The surface this minibinder covers is made of two patches on its target, a START domain-containing protein from Paramecium. One is a loop in which a lysine and an aspartate lead into a run of hydrophobic residues. The other is a loop running into a helix, with a proline, a lysine and a phenylalanine on offer.

The target sequence: MIQQENFTEQQIQQYDQQADQAIQQFQQILPLTPENKWELHSDKNGFKIHLRPDKDTGLNFSRGEGFLPYTIDQIMDVLNQVENAEKFDELCEKACLIQKIRDDLLIFYQRLKDMFIVVSGRDFVILQKRQKIGNQLWVVGKSIELASRPPVKGKVRGELKLGGWLLEEKEGGTQVIYMTWGDPKGNLPAKAVNFASSAQGQVVERLKKFMDQKHGKK

The starting binder: MTEDERLSKAAIRAFKRALIEFGKDFPPEELQRGMELMFFAFVKDDDEYADEIADLLGMTEEQYLEAHRTKSADELKAIFISRLRKLVQ

Predicted starting complex, target first:
Amino acid sequence: MIQQENFTEQQIQQYDQQADQAIQQFQQILPLTPENKWELHSDKNGFKIHLRPDKDTGLNFSRGEGFLPYTIDQIMDVLNQVENAEKFDELCEKACLIQKIRDDLLIFYQRLKDMFIVVSGRDFVILQKRQKIGNQLWVVGKSIELASRPPVKGKVRGELKLGGWLLEEKEGGTQVIYMTWGDPKGNLPAKAVNFASSAQGQVVERLKKFMDQKHGKK
Amino acid sequence: MTEDERLSKAAIRAFKRALIEFGKDFPPEELQRGMELMFFAFVKDDDEYADEIADLLGMTEEQYLEAHRTKSADELKAIFISRLRKLVQ
Repeated sequence: MIQQENFTEQQIQQYDQQADQAIQQFQQILPLTPENKWELHSDKNGFKIHLRPDKDTGLNFSRGEGFLPYTIDQIMDVLNQVENAEKFDELCEKACLIQKIRDDLLIFYQRLKDMFIVVSGRDFVILQKRQKIGNQLWVVGKSIELASRPPVKGKVRGELKLGGWLLEEKEGGTQVIYMTWGDPKGNLPAKAVNFASSAQGQVVERLKKFMDQKHGKK
Repeated sequence: MTEDERLSKAAIRAFKRALIEFGKDFPPEELQRGMELMFFAFVKDDDEYADEIADLLGMTEEQYLEAHRTKSADELKAIFISRLRKLVQ
């Protein structure tokens, strides 16, 4: 982190309200109800991927889920170190913290790899909030604009409309759901977007593999 | 022609040009990843854009479609990667 932000109390309150609205939207969209129109894409080795077409953008929501034999605290030890995404998220080239506003509210930067060598990767500035509700931890974010963090040269500034994690305590571990809904902006062929959606859905399985290696499991 | 068709054809043509002009300048793992992504996005599951893909590979469209029809996915991927590496002098 090169420069730390100086937010006023009013700016923090506005971010907090935006993040609360994002959590509410996430809670509405995430369930596998008929109304939410999730379509099963893959169900292998205990991991499920669902996709949902977004008719407004022609893109997909991506939803991955599975069980991890780790506590919520163990999982959050990984996720709170934002740069760990470089290790388990196949699309992630760089991730770093911009500002920890509170223990439950942060802003981070994420940059994705170029596709096919010639399709510029996207970068994002993301506001994210944690909220505990009973035995669940909701970790939800969305893009924000931050004048001090313009798009990195050679990348296209994308928009994460909504994305994050639901972690639910279960016997022996945690049920994990990861969902993304984004607009990569600019001109991408649909085949590139569809590949990225599938890769995003695999993040839960890749997180488990990363944690298994970290904890000496096979 | 739809906008998606235009973007797809442009991406395939730009990929070919980048391999020829700058292929040696990319880190080997990035180059390999780019070739594999092109295969999985444009070749593995269908034969759309066959004219552009055949041109990329230095094959006739007939040769490409025959390979696509008769080879396993693994065999087709190997052919695809091998042909792309010839563009990287």

The first patch spans target Lys113 to Val119, and the second lies between target Asn187 and Phe195. The binder meets them with its first two helices and the loops that follow each. All structures and binding effects here are model predictions, so experiments could tell a different story. Each step makes a substitution in the incumbent, the best design so far, and is judged against it.

## Step 1: E48P

What happens to binding when E48P is introduced? Predicted binding falls sharply. Binder Glu48 sits in the loop after helix 2 and forms a salt bridge with target Lys191. With proline there, the binder cannot be placed on the target with confidence. Proline removes the charge and restricts the backbone, and either could be responsible.

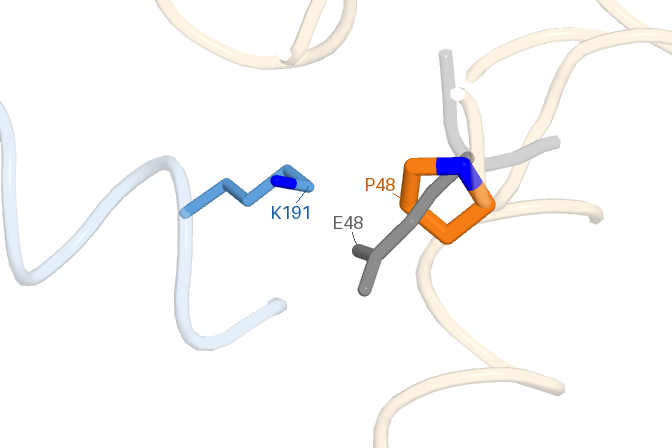
E48P beside target Lys191, with the variant laid onto the earlier design's pose, the old side chain in gray, the new one in orange and the target in blue. Each close-up shows one of several predicted models, with close polar atoms joined by dashes; the discussion ignores those that don't recur across predictions.

## Step 2: S8F

Is S8F a neutral change for binding? No, it is predicted to be highly detrimental. Ser8, on binder helix 1, only grazes target Pro189, and the variant has no reliable bound arrangement. An aromatic ring may need more room than this spot offers.

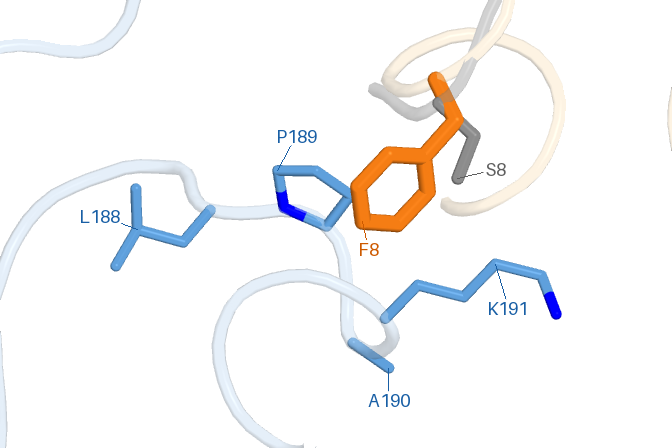
S8F laid onto the earlier design's pose, near target Leu188, Pro189, Ala190 and Lys191.

## Step 3: L37K

The verdict on L37K? Detrimental, by prediction. Leu37, on binder helix 2, rests against target Met115 and Phe195, while the lysine variant's placement is uncertain. A plausible cost is bringing a charge, which prefers water, between hydrophobic side chains.

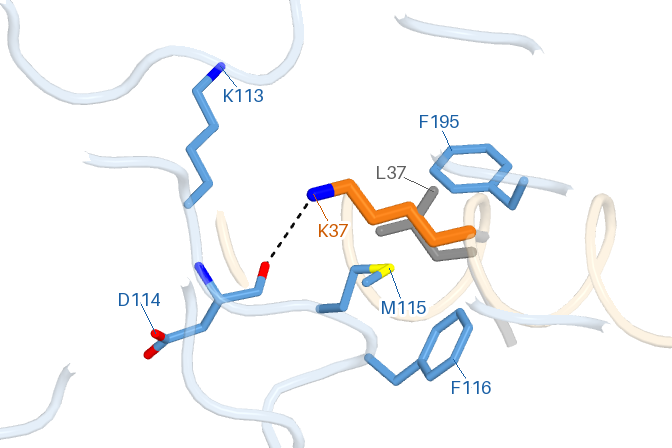
L37K with target Lys113, Asp114, Met115, Phe116 and Phe195.

## Step 4: S8Q

What does introducing S8Q do to binding? Predicted binding decreases. The binder's serine was in slight contact with target Pro189, and glutamine leaves no dependable picture of the complex. Since both a polar and an aromatic replacement lose, size looks like the shared problem.

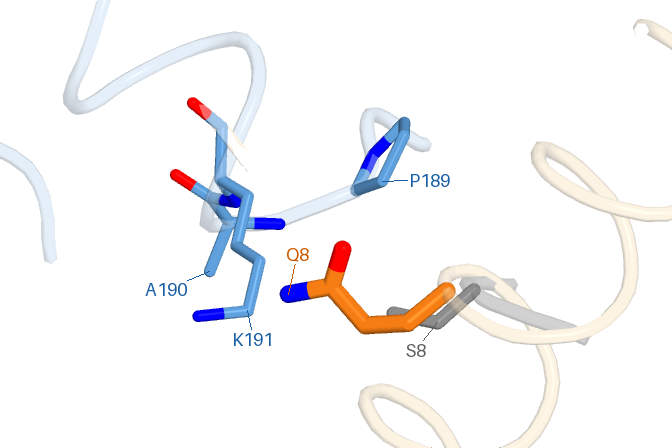
S8Q beside target Pro189, Ala190 and Lys191.

## Step 5: G34L

Does G34L leave binding alone? No, the predicted loss is large. Gly34, on binder helix 2, just brushes target Phe116. The leucine variant settles into no convincing position, so its contacts cannot be read. Perhaps a branched, wholly nonpolar side chain fits poorly against this part of the target loop.

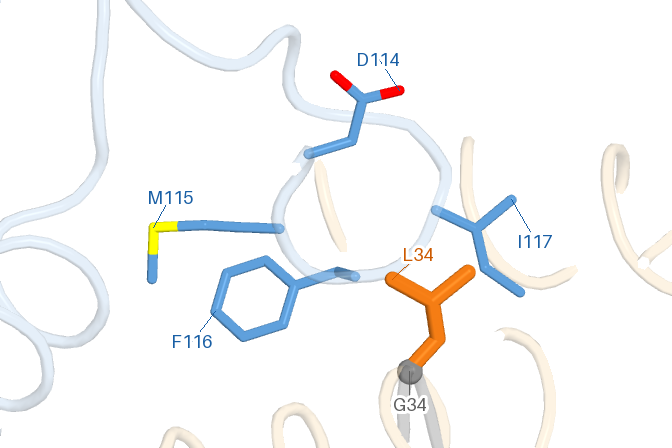
G34L laid onto the earlier design's pose, alongside target Asp114, Met115, Phe116 and Ile117.

## Step 6: L37Q

How does L37Q fare? It is predicted to be strongly beneficial, and it becomes the incumbent. Where binder Leu37 lay against target Met115 and Phe195, Gln37 lies against target Phe116 and Phe195 and hydrogen bonds to the Phe116 backbone. Elsewhere, binder Glu48 gains packing with target Lys191, while binder Ala41 and Phe42 lose theirs with target Lys191 and Pro189, respectively.

Even a hydrophobic loop has polar backbone groups. Glutamine probably succeeds by pairing with one while still packing, and without the charge that lysine brought.

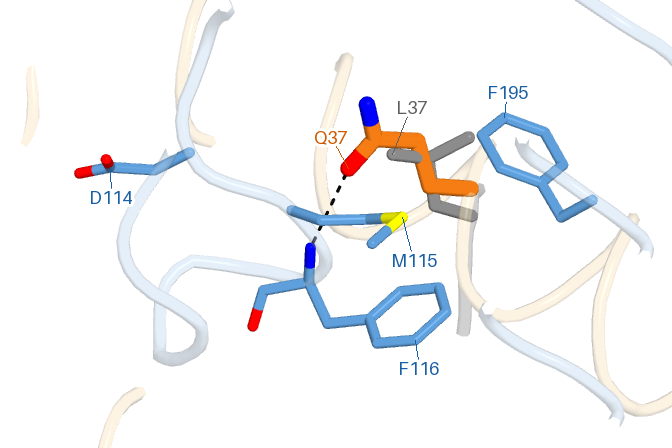
L37Q among target Asp114, Met115, Phe116 and Phe195.

## Step 7: F42V

With Gln37 in place, what happens on introducing F42V? Modelled binding drops steeply. Phe42, on binder helix 2, touches both patches through target Phe116 and Lys191. The valine variant yields no trustworthy complex, possibly because its short side chain cannot span that distance.

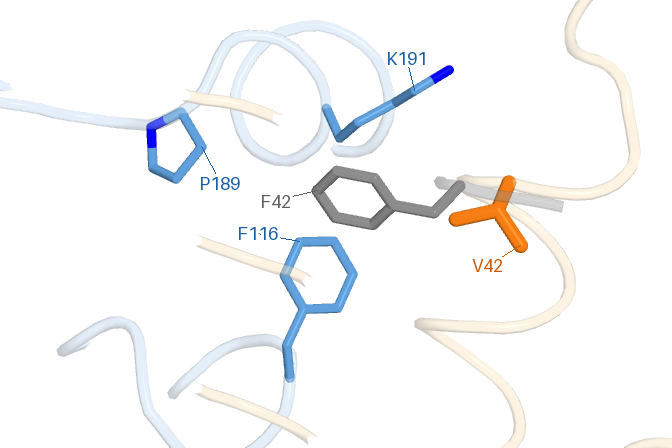
F42V with target Phe116, Pro189 and Lys191.

## Step 8: E48H

Is E48H neutral as far as binding goes? No, it is predicted to be detrimental. Binder Glu48 both packed and formed a salt bridge with target Lys191, whereas His48 keeps no consistent target contact. Binder Tyr49 also slips off that lysine, although binder Ala14 gains contact with target Val118. Histidine and proline both remove the negative charge, which suggests that the salt bridge matters.

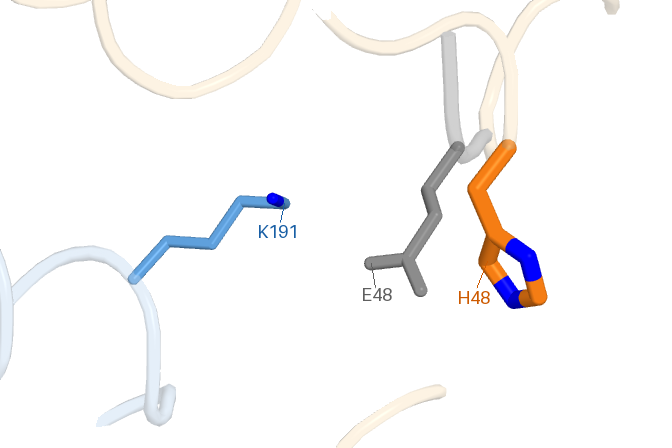
E48H next to target Lys191.

## Step 9: E30D

The verdict on E30D? Neutral in the prediction, so the incumbent stays. At this position on binder helix 2, glutamate and aspartate alike only skim target Ile117. Binder Ala14 again picks up target Val118, with no evident benefit. Shortening a peripheral side chain while keeping its charge seems to matter little.

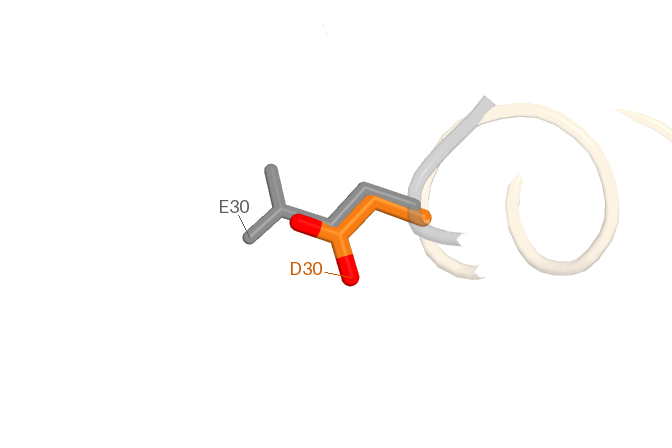
E30D, with no target residue close enough to be drawn.

## Step 10: A41Q

What happens to binding with A41Q? It is predicted to weaken greatly. Ala41, on binder helix 2, sits against target Phe116 and Phe195. Gln41 keeps both and adds packing and a backbone hydrogen bond with target Lys191, while binder Ala14 meets target Val118.

However, binder Phe40 loses target Phe195, and binder Glu48 no longer packs against target Lys191. The longer side chain may be making its contacts at its neighbours' expense.

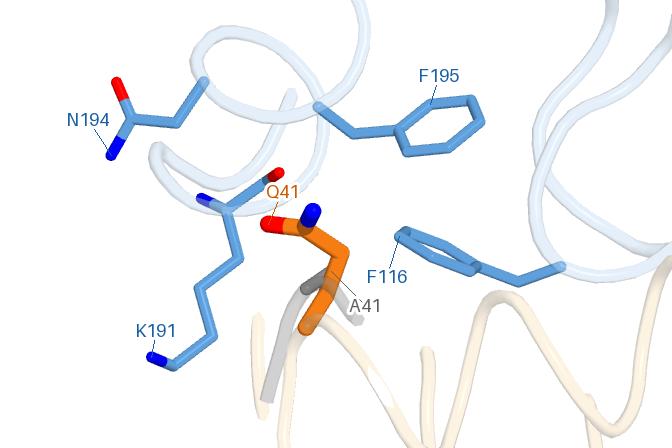
A41Q amid target Phe116, Lys191, Asn194 and Phe195.

## Step 11: D4E

Is D4E a neutral substitution? No, computed binding is weaker. Asp4, on binder helix 1, hydrogen bonds to the backbone of target Ala190. Glu4 retains that bond and adds packing with target Pro189 and Ala190, and binder Ala14 gains target Val118. These contacts do not explain the loss.

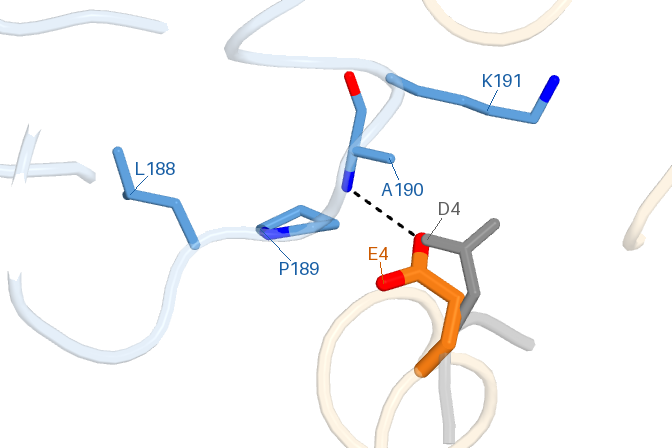
D4E near target Leu188, Pro189, Ala190 and Lys191.

## Step 12: A11L

What is the verdict on A11L? It is predicted to be beneficial, and A11L+L37Q is the new incumbent. Ala11, on binder helix 1, scarcely reaches target Pro189. Leu11 nestles against both target Pro189 and Phe116, though binder Phe42 gives up its own contact with that phenylalanine. Leucine likely fills a hydrophobic gap between the two patches, shielding surface that alanine's methyl group left uncovered.

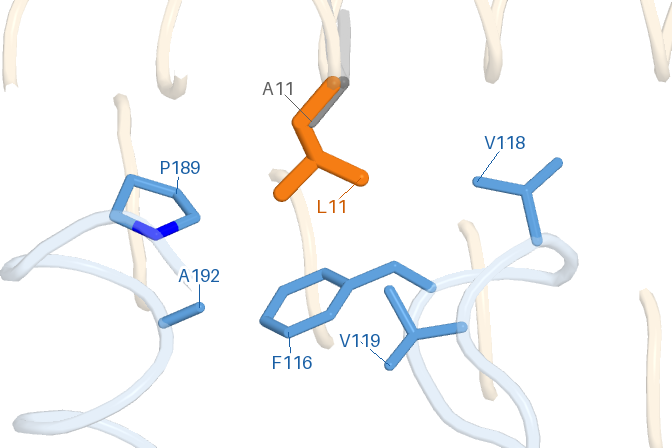
A11L with target Phe116, Val118, Val119, Pro189 and Ala192.

## Step 13: F26L

What does adding F26L do to binding? Predicted binding stays put, and the substitution is not carried forward. Binder Phe26, in the loop between helices 1 and 2, leans on target Ile117, and leucine does the same. This hydrophobic contact apparently does not require a ring.

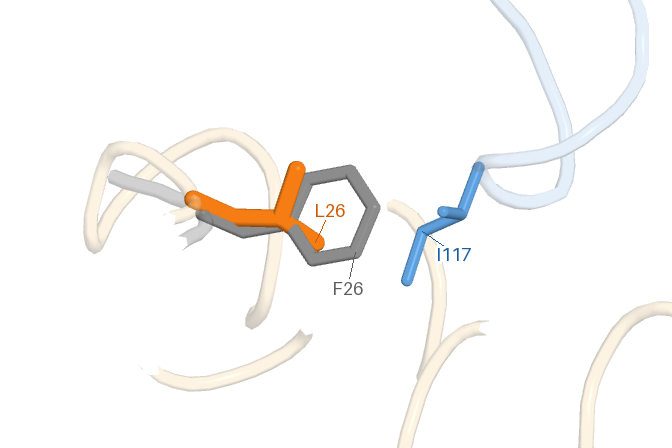
F26L beside target Ile117.

## Step 14: F40V

Is F40V a neutral change? Yes, it is predicted to be neutral, and the incumbent keeps Phe40. At this position on binder helix 2, either side chain reaches target Phe195. The same exchange was costly at binder position 42, so the worth of a phenylalanine seems to depend on whether something smaller can make its contacts.

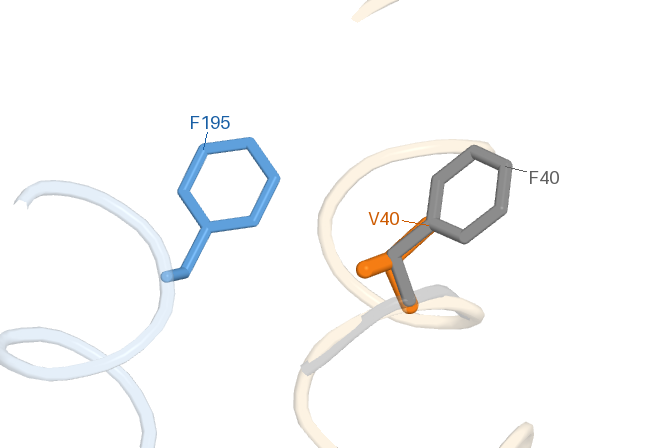
F40V next to target Phe195.

## Step 15: A41Y

How does A41Y fare? It is detrimental to predicted binding. In this incumbent, binder Ala41 touches target Phe116. Tyr41 adds target Phe195 and a backbone hydrogen bond with target Lys191, and binder helix 1 gains contacts with target Leu188, Val118 and Val119.

Along binder helix 2, though, Arg33, Gln37 and Phe40 lose their packing with target Lys113, Met115 and Phe195, respectively. As with glutamine, extra bulk here may disturb how the helix sits.

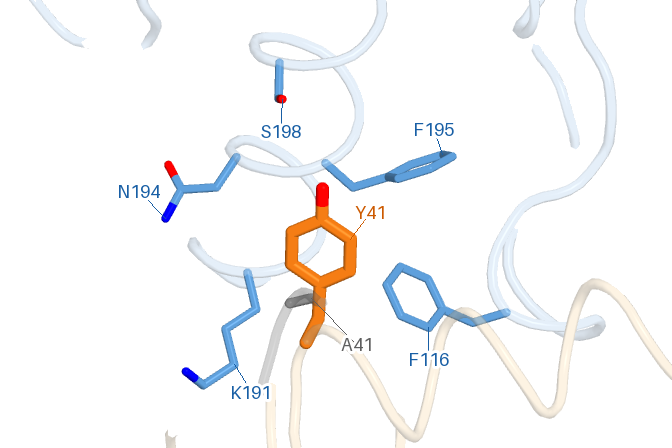
A41Y among target Phe116, Lys191, Asn194, Phe195 and Ser198.

## Step 16: D4Y

What happens when D4Y goes in? Binding is expected to decrease. Binder Tyr4 rests on target Ala190 but lacks aspartate's hydrogen bond to its backbone. Binder Glu48 also loses packing with target Lys191, while binder Ala14 gains target Val118. Glutamate kept the hydrogen bond and still lost, so aspartate's short reach may matter as well.

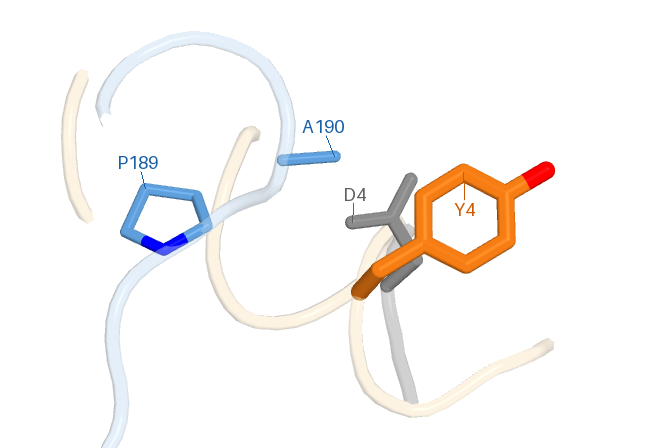
D4Y beside target Pro189 and Ala190.

## Step 17: G34N

Is G34N neutral for binding? Yes, the prediction is about level, so the incumbent stands. Binder Gly34 made only glancing contact with target Phe116 and Ile117, whereas Asn34 hydrogen bonds to the backbone of both and packs against the isoleucine. Binder helix 1 gains target Leu188, Val118 and Val119, and binder Glu30 is no longer close to the like charge of target Asp114.

The contacts do not explain why this brings no gain. Pairing with the backbone may, however, be why asparagine is tolerated where leucine was not.

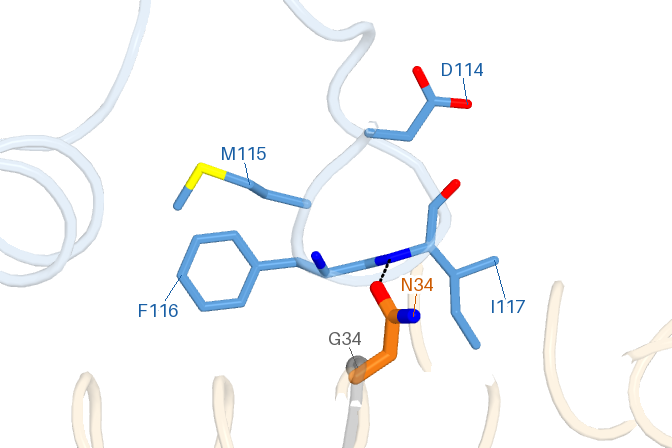
G34N alongside target Asp114, Met115, Phe116 and Ile117.

## The best design

The best of the series is A11L+L37Q, which is predicted to bind far better than the start and has a confidently modelled interface.

Its sequence: MTEDERLSKALIRAFKRALIEFGKDFPPEELQRGMEQMFFAFVKDDDEYADEIADLLGMTEEQYLEAHRTKSADELKAIFISRLRKLVQ

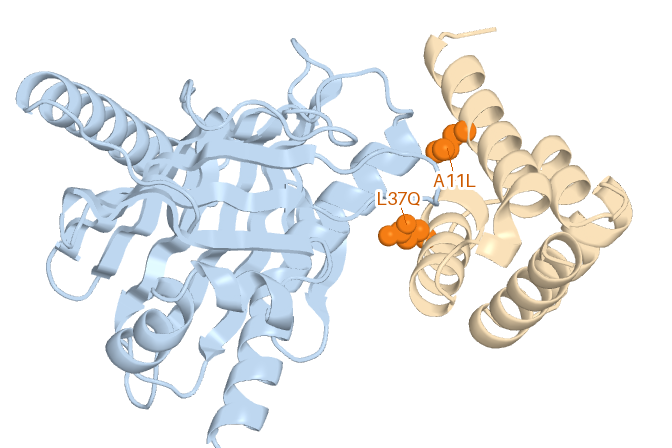
The whole final complex, with the target in pale blue, the binder in pale orange and the side chains changed by A11L+L37Q as orange spheres.

## What this target wants

The predictions favor a binder that surrounds target Phe116 with hydrophobic side chains while pairing with its backbone. Binder Leu11, Phe15, Met38 and Ala41 provide the packing, with Leu11 also reaching target Pro189, and the uncharged amide of binder Gln37 supplies the hydrogen bond. Around target Lys191, the favored design has acids at binder positions 46 and 48 and aromatic rings at 42 and 49. Binder Asp4 holds the backbone of target Ala190, and binder Leu7 covers target Asn187 and Pro189. Binder positions 7, 15, 38, 46 and 49 were never varied, so their roles rest on modelled contacts alone.

There is some latitude in the binder: leucine at 26, aspartate at 30, asparagine at 34 and valine at 40 are each tolerated. The predictions argue against enlarging binder Asp4, Ser8 or Ala41, putting leucine at 34 or lysine at 37, shrinking Phe42 to valine, and giving up the acid at 48. Several variants add contacts without improving predicted binding, so a new side chain is best judged together with what its neighbours keep or lose.